# Reading an Interface Residue by Residue: A Helical Minibinder on a PadR Family Regulator

The target is a PadR family transcriptional regulator from a Clostridiaceae bacterium, a member of a family of DNA-binding proteins. The site poses a mixed chemical problem. Part of it is a greasy, aromatic patch on the target's helices, rich in tyrosine and leucine and edged by a glutamate. Beside it runs a strand carrying four consecutive arginines. A binder has to bury nonpolar surface in one place and answer dense positive charge in another, often from the same helix. Everything below, structures and outcomes alike, is computed from a model's view of the interface; nothing has been measured.

Target sequence: MYDTLVTLKRGLTEILALRLLLEGDQYGYQFVRLIRERSEGKVSLTEGALYTTLYRLEAAGHVTSEDTLVGLKRRRRYYKISDQGRQYAADEIKKYERLSEGVMAVLHYKPKSKSAK

Starting design, a 70-residue minibinder: SEEEEEEIIKFIRGMLDFMLEEMLDRNEDVGNEELDELIEEFMEKLENAKSPEEMKKIMMELFEKIEALQ

This is the structural model for those sequences.
């Protein structure tokens, strides 16, 4: 079962993850932390949604990942946007920005107070 | 199919690894070495798990041990 909110969050997760990857390579906690911090807590994505998004982006060739040693024992997975992914991200972010502007225009429309009685 | 089953297993293992890595990174500021070592041990167990049922057992044991540390 999927509702409109689940669909909206899926698209939102992708745009936000791609935007962060355009800034540089990221690892899982960085996505979660930066999104929460930059949105001032207004956007909070689950680890599951984020991983699912990154998994799909990697399968589509937009993102690659590599494990890197952190210190002596620990591995950390870094995600990197590919060249193809950069183009995809630019296009998808632009589409989302246009959609967002349209939604806000509808939500904030202020009718003129003269044409009707 | 066998390819679909392998992909599902890879997805699940990757998701669990992602979650455990986040726990390690979130706890980095706290400096709980015993918790970190426990999580790292169980991430290695997940690498060797061959079925979703094994992964579930591994995660249940991990959370039981985390609870015991508190």
């Amino acid at each position: 079962m999927y509702d409109t909110l689940v669909t909206l969050k899926r698209g939102l997760t992708e745009i936000l993850a791609l935007r962060l990857l355009l800034e540089g390579d990221q690892y899982g906690y960085q996505f979660v932390r930066l999104i929460r911090e930059r949105s001032e807590g207004k956007v909070s994505l689950t680890e599951g949604a984020l991983y699912t998004t990154l998994y799909r982006l990697e399968a589509a060739g937009h993102v690659t990942s590599e494990d890197t040693l952190v210190g002596l024992k620990r591995r950390r997975r870094y995600y990197k946007i590919s060249d193809q992914g950069r183009q995809y991200a630019a296009d998808e972010i632009k589409k989302y920005e246009r959609l967002s502007e349209g939604v806000m225009a509808v939500l904030h429309y202020k009718p003129k107070s003269k044409s009707a009685k | 199919s066998e390819e679909e089953e392998e992909e599902i297993i890879k997805f699940i293992r990757g998701m669990l690894d992602f979650m455990l890595e986040e726990m390690l990174d979130r706890n980095e500021d706290v400096g709980n070495e015993e918790l970190d070592e426990l999580i790292e041990e169980f991430m290695e167990k997940l690498e060797n798990a061959k079925s979703p049922e094994e992964m579930k057992k591994i995660m249940m044991e991990l959370f039981e041990k985390i609870e015991a540390l508190q």

In the starting model, the binder's first helix does most of the work. Its Phe11, Met15 and Phe18 lie against the aromatic patch around the target's Tyr51, while its Glu21, Asp25 and Glu28 face the target's arginines, Arg74 to Arg77. The binder's Arg26 pairs with the target's Glu47. The second helix contributes a salt bridge from the binder's Glu47 to the target's Arg75. Each variant below is compared with the parent, the best design so far.

## 1. p.Phe18Ile

Phe18 sits in the middle of helix 1, where its ring contacts the target's Gly28, Glu47, Leu50, Tyr51, Leu54 and Tyr79. The substitution keeps a nonpolar side chain but removes the aromatic ring. The variant is predicted to bind far worse, and the parent stays. The model no longer settles on a reliable placement, so there are no new contacts to read. A likely reason is that isoleucine is too small to fill the space the ring occupied.

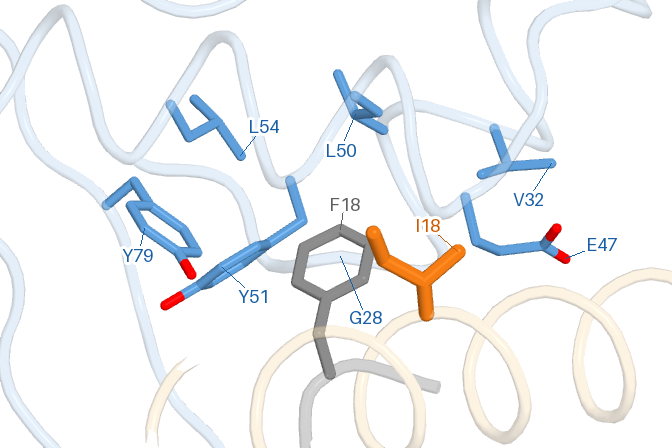
p.Phe18Ile laid onto the parent's pose, with the old side chain in gray, the new one in orange and target residues including Leu50, Tyr51, Leu54 and Tyr79 in blue. Only one of the repeated predictions is pictured each time, with dashes for its possible hydrogen bonds; only those that persist from model to model count as bonds in the text.

## 2. p.Asp17Leu

Asp17, next to Phe18 on helix 1, has no steady contact with the target in the parent. The substitution trades a charged side chain for a nonpolar one. Predicted affinity rises, and this variant becomes the parent. Leu17 now lies against the target's Arg75, perhaps covering the nonpolar part of that long side chain, although one modest contact may not account for the whole gain.

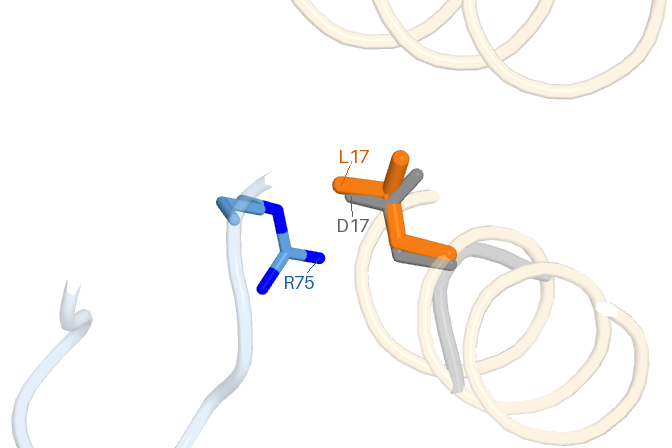
p.Asp17Leu beside the target's Arg75.

## 3. p.Phe11Thr/p.Glu40Trp

Two substitutions come together here. Phe11, on helix 1, packs against the target's Tyr51, Thr52 and Tyr55; Glu40, on helix 2, only grazes the target's Lys73 and Arg74. The modelled interaction gets much weaker, and the parent is kept. Again the model offers no trustworthy pose. Losing the aromatic surface of Phe11 is a plausible cause, but the tryptophan arrived at the same time and its share cannot be separated.

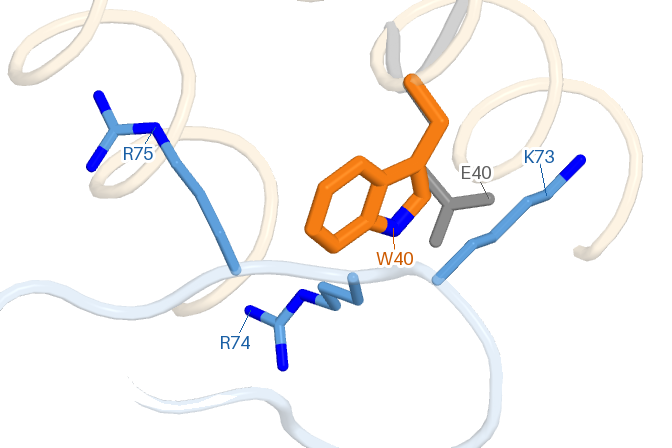
p.Glu40Trp laid onto the parent's pose, near the target's Lys73, Arg74 and Arg75.

## 4. p.Glu21Asp/p.Met43Ile

Glu21, on helix 1, packs against the target's Arg76, and its side chain hydrogen-bonds to the backbone of the target's Arg77. Met43, on helix 2, makes only slight contact with the target's Arg75. This variant is predicted to bind worse, so the parent is unchanged. Asp21 forms a salt bridge with the target's Arg74 but gives up both earlier contacts, while Ile43 touches Arg75 as lightly as methionine did. Aspartate keeps the charge on a shorter side chain, which may explain the lost reach, though the pair was not tested apart.

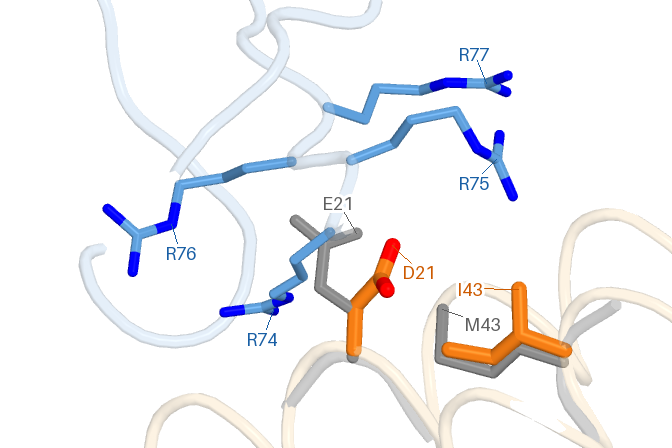
p.Glu21Asp and p.Met43Ile facing the target's Arg74, Arg75, Arg76 and Arg77.

## 5. p.Arg26Leu

Arg26, near the end of helix 1, packs on the target's Tyr29 and forms a salt bridge with the target's Glu47. With leucine in its place, the predicted effect is negative, and the parent stands. Leu26 still packs on Tyr29, but the salt bridge is gone. Nearby, the binder's Asp25 loses its contact with the target's Tyr27, while the binder's Glu28 gains a salt bridge to Arg74. The unanswered charge on the target's Glu47 is the likeliest cost.

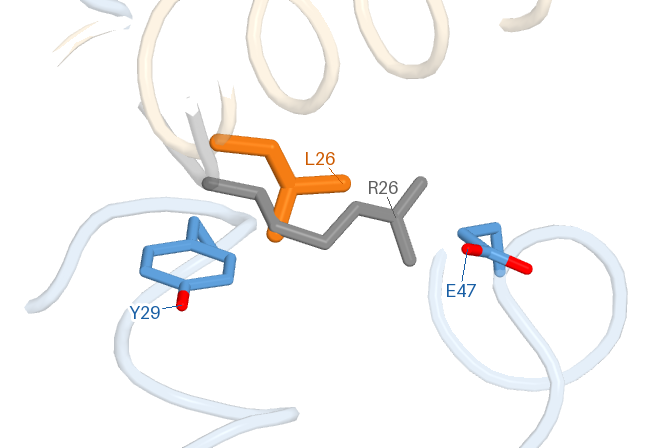
p.Arg26Leu near the target's Tyr29 and Glu47.

## 6. p.Glu21Asn/p.Glu40Leu

Both substitutions remove a negative charge facing the arginine strand. Glu21 holds the target's Arg76 and the backbone of Arg77, as before; Glu40 lightly touches the target's Lys73 and Arg74. The variant is predicted to bind more weakly, and the parent is retained. Asn21 now hydrogen-bonds to the target's Arg74 through both its backbone and its side chain, and Leu40 packs on the same arginine. The binder's Phe18 also loses its contact with the target's Glu47. Less negative charge beside so many arginines may be the reason, with the two changes inseparable.

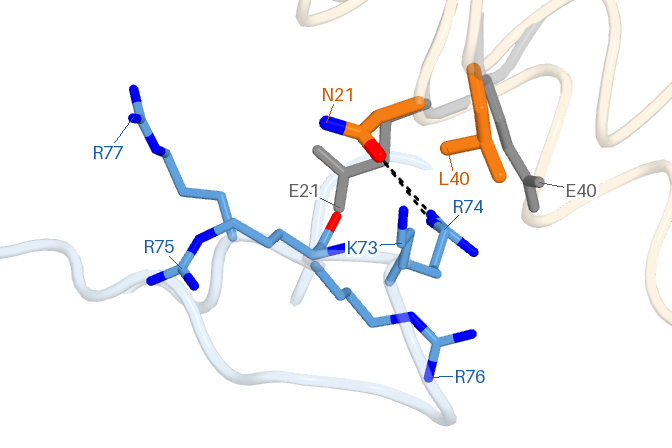
p.Glu21Asn and p.Glu40Leu near the target's Lys73 and Arg74 to Arg77.

## 7. p.Glu22Tyr/p.Leu24Lys

Glu22, on helix 1, packs on the target's Tyr29 and Glu47, placing its negative charge close to another. Leu24 packs on the target's Arg74. Predicted affinity hardly moves, and the parent remains. Tyr22 keeps both contacts and adds the target's Val32, without the clash of charges. Lys24 still packs on Arg74, and its backbone hydrogen-bonds to that residue, but it sets positive charge beside positive charge. A benefit at one position may be cancelling a cost at the other.

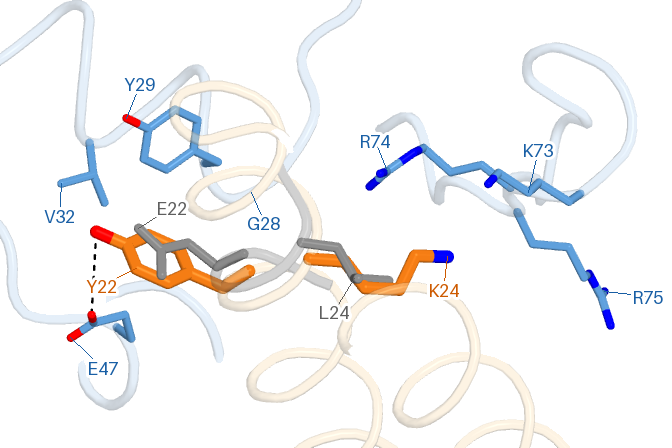
p.Glu22Tyr and p.Leu24Lys near the target's Tyr29, Val32, Glu47 and Arg74.

## 8. p.Glu22Ile/p.Asp25Ala

Glu22 is replaced again, this time along with Asp25, which packs on the target's Tyr27 and Tyr29 and forms salt bridges with Arg74 and Arg76. The variant is predicted to bind better and becomes the new parent. Ile22 packs on the target's Gly28, Tyr29 and Glu47, while Ala25 retains only Tyr29. The binder's Glu28, Asp36 and Glu40 all now form salt bridges with Arg74, though Phe18 loses its contact with Glu47. Relief of the repulsion between Glu22 and the target's Glu47 probably helps; how much Ala25 adds or costs is unknown.

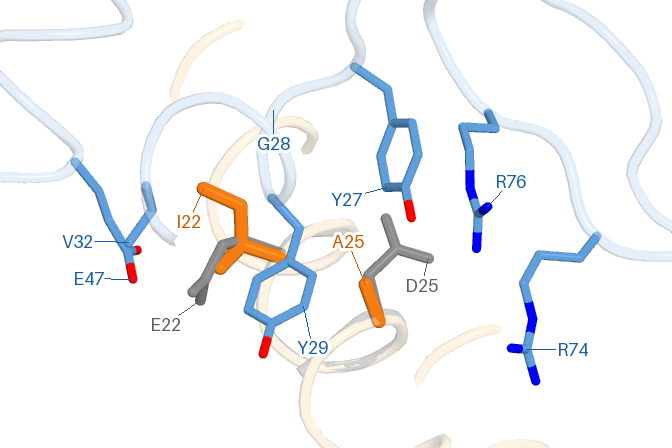
p.Glu22Ile and p.Asp25Ala near the target's Tyr27, Tyr29, Glu47, Arg74 and Arg76.

## 9. p.Phe18Tyr

Phe18 now packs on the target's Gly28, Leu50, Tyr51, Leu54 and Tyr79. Tyrosine preserves the ring and adds a hydroxyl group. The modelled interaction gets weaker, and the parent holds. Tyr18 keeps every one of those contacts and even regains Glu47, so the contacts themselves do not explain the loss. One possibility is the cost of burying a polar hydroxyl in a largely nonpolar setting.

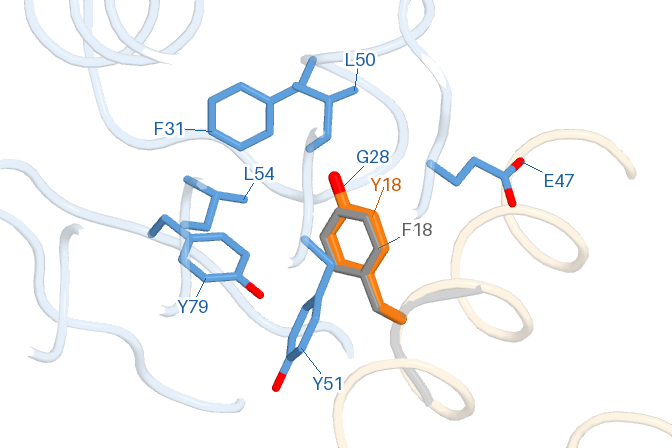
p.Phe18Tyr among the target's Leu50, Tyr51, Leu54 and Tyr79.

## 10. p.Met19Tyr/p.Ile22Phe

Met19 makes slight contact with the target's Glu47; Ile22 packs on the target's Gly28, Tyr29 and Glu47. Both are exchanged for larger aromatic residues. Predicted affinity falls sharply, and the parent is kept. Tyr19 gains nothing, whereas Phe22 adds a contact with the target's Val32. Elsewhere, Phe11 loses Thr52 and Arg26 loses Tyr29, though the backbone of Phe11 gains a hydrogen bond to Tyr51. The added bulk may disturb the neighboring packing, but which ring is responsible cannot be told.

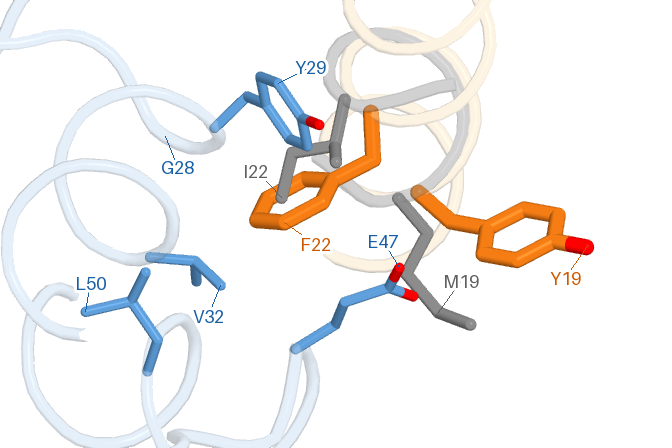
p.Met19Tyr and p.Ile22Phe near the target's Gly28, Tyr29, Val32 and Glu47.

## 11. p.Glu7Lys

Glu7, toward the start of helix 1, hydrogen-bonds to the target's Tyr55. The substitution reverses its charge. Predicted affinity stays about level, and the parent does not change. Lys7 has no steady contact with the target, which suggests that the lost hydrogen bond contributed little.

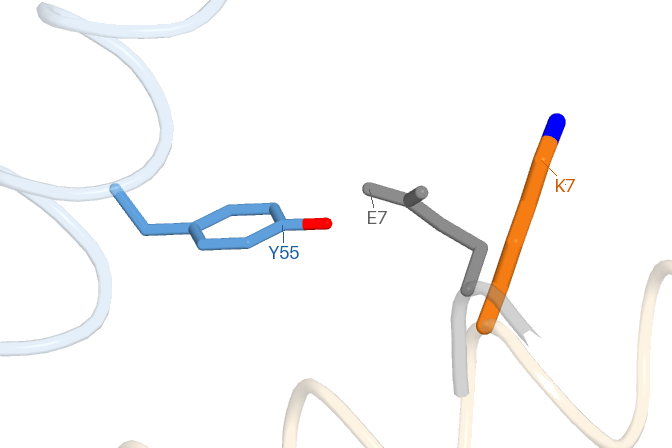
p.Glu7Lys near the target's Tyr55.

## 12. p.Met15Phe/p.Glu21Gln

Met15 packs on the target's Gly48 and Tyr51. Glu21 still packs on Arg76 and hydrogen-bonds to the backbone of Arg77. Together, the substitutions are predicted to bind worse, leaving the parent in place. Phe15 keeps Tyr51 but loses Gly48, and the binder's Phe11 loses Thr52. Gln21 reproduces both contacts of glutamate without its charge. Either the poorer packing or the missing charge could be at fault.

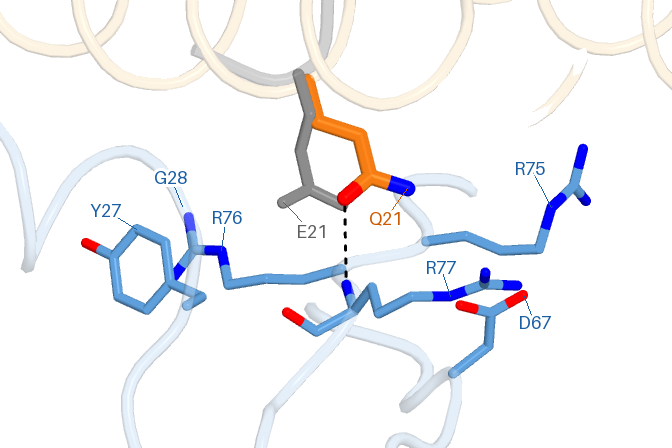
p.Glu21Gln near the target's Arg75, Arg76 and Arg77.

## 13. p.Met15Lys

Here Met15 changes alone, from a nonpolar side chain to a charged one; its contacts are the target's Gly48 and Tyr51. The predicted effect is close to neutral, so the parent carries on. Lys15 packs on the same two residues, probably because its long, flexible chain can cover them much as methionine does.

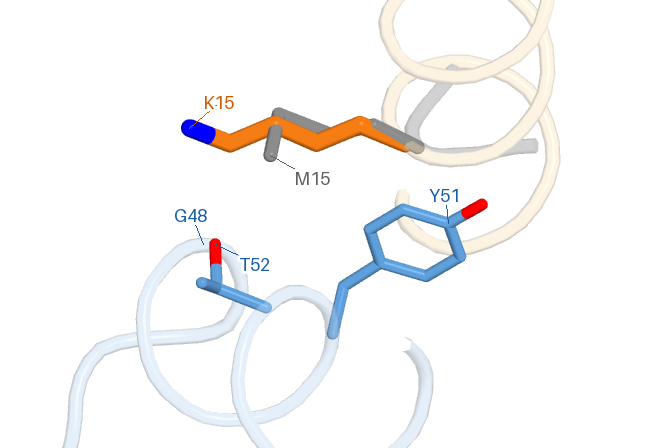
p.Met15Lys near the target's Gly48, Tyr51 and Thr52.

## 14. p.Met15Pro/p.Asp36Tyr

Met15, with the same two contacts, becomes proline, while Asp36 on helix 2 gives up its salt bridge with the target's Arg74 for a tyrosine. The variant is predicted to bind far more weakly, and the parent remains. Pro15 touches only Tyr51. Tyr36 packs on Arg74 and hydrogen-bonds to it, and the binder's Asp29 gains a hydrogen bond to the target's Tyr29. Yet Glu7 loses Tyr55, and Phe11 loses Tyr51 and Thr52. Proline disfavors the middle of a helix, a likely source of the disruption, though Tyr36 is not cleared.

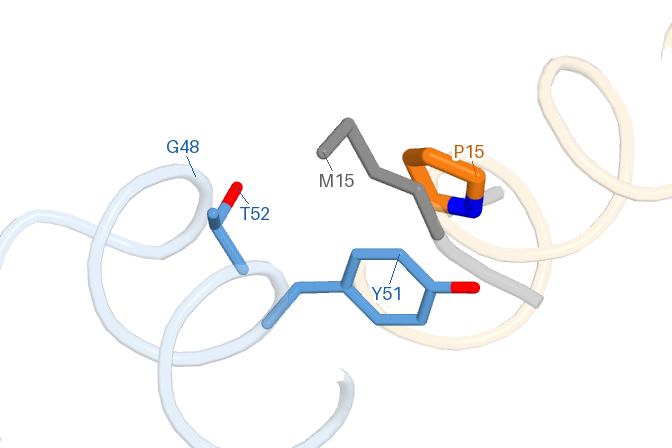
p.Met15Pro near the target's Gly48, Tyr51 and Thr52.

## 15. p.Arg26Asn/p.Glu28Arg

Arg26 packs on the target's Tyr29 and pairs with Glu47; Glu28 forms salt bridges with the target's Arg74 and Arg76. The predicted effect of replacing both is negative, and the parent is unchanged. Asn26 keeps only Tyr29, Arg28 sits close to two like charges, and the binder's Asp36 loses its salt bridge with Arg74. Lost attraction and new repulsion both fit the result, in unknown proportion.

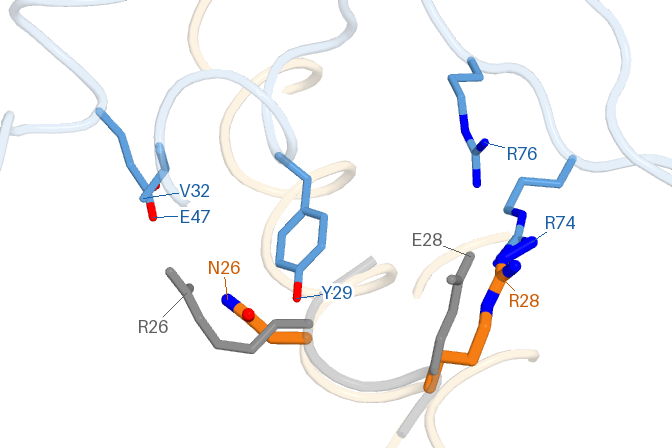
p.Arg26Asn and p.Glu28Arg near the target's Tyr29, Glu47, Arg74 and Arg76.

## 16. p.Lys10Arg/p.Met19Arg

Lys10 only brushes the target's Tyr51, and Met19 does the same with Glu47. With arginine at both positions, the variant is predicted to bind about as well as the parent, which stays. Both arginines touch their neighbors as lightly as before, consistent with positions at the margin of the interface.

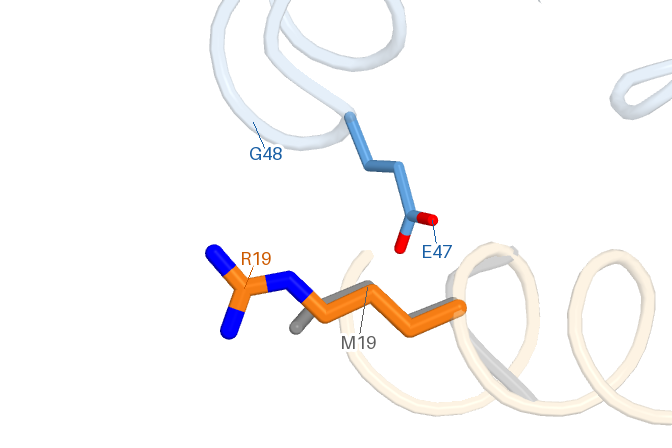
p.Met19Arg near the target's Glu47 and Gly48.

## 17. p.Asp36Gln

Asp36 forms a salt bridge with the target's Arg74. Glutamine is similar in character but uncharged. The modelled interaction is essentially unchanged, and the parent is kept. Gln36 barely reaches Arg74, and the binder's Glu40 loses its own salt bridge there. The binder's Glu28 still pairs with that arginine, which may be why the loss costs so little.

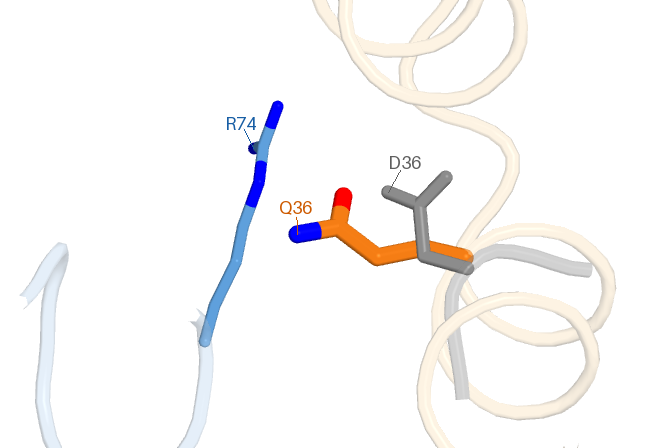
p.Asp36Gln near the target's Arg74.

## The final design

The best design is the parent that emerged from the eighth variant, carrying p.Asp17Leu, p.Glu22Ile and p.Asp25Ala. It is predicted to bind far better than the starting design, with a confidently modelled interface.

Final design: SEEEEEEIIKFIRGMLLFMLEIMLARNEDVGNEELDELIEEFMEKLENAKSPEEMKKIMMELFEKIEALQ

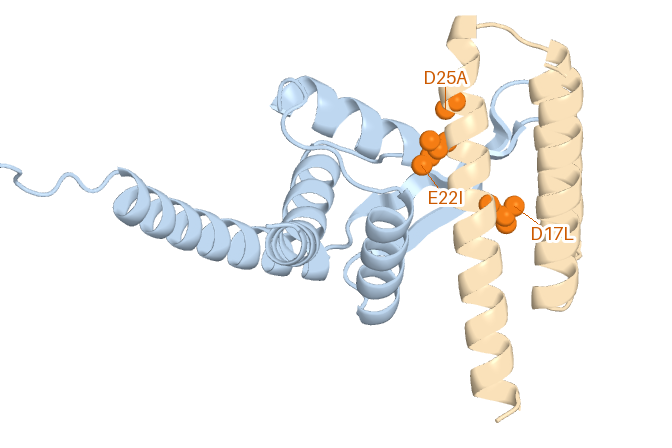
The whole final complex, with the target in pale blue, the binder in pale orange and the side chains that differ from the start as orange spheres.

## What this target wants from a binder

The predictions favor a first helix with an aromatic, nonpolar core. Position 18 is the clearest case: phenylalanine is preferred to both isoleucine and tyrosine, each tested alone. Phe11 appears to support the same patch, though its only replacement came with a second change. Position 15 tolerates methionine or lysine; phenylalanine and proline appeared only in weaker pairs.

Charge should match its surroundings. Arg26 suits the target's Glu47, and losing it alone is costly. Glu21 looks valuable beside the arginines, since aspartate, asparagine and glutamine all accompanied losses, but always with a partner substitution. Glu28 probably belongs there too, on the evidence of one pair. Not every acid matters equally: Asp36 can become glutamine, and Glu7 lysine, at little predicted cost.

At position 22, next to the target's Glu47, a nonpolar isoleucine is favored over glutamate, with the caution that Ala25 came with it. Leucine at position 17 is a gain seen in isolation. The things to avoid are a smaller or more polar residue in place of Phe18, and the loss of Arg26. More tentatively, the predictions also warn against positive charge facing the arginine strand, proline within helix 1 and extra aromatic bulk around positions 19 and 22.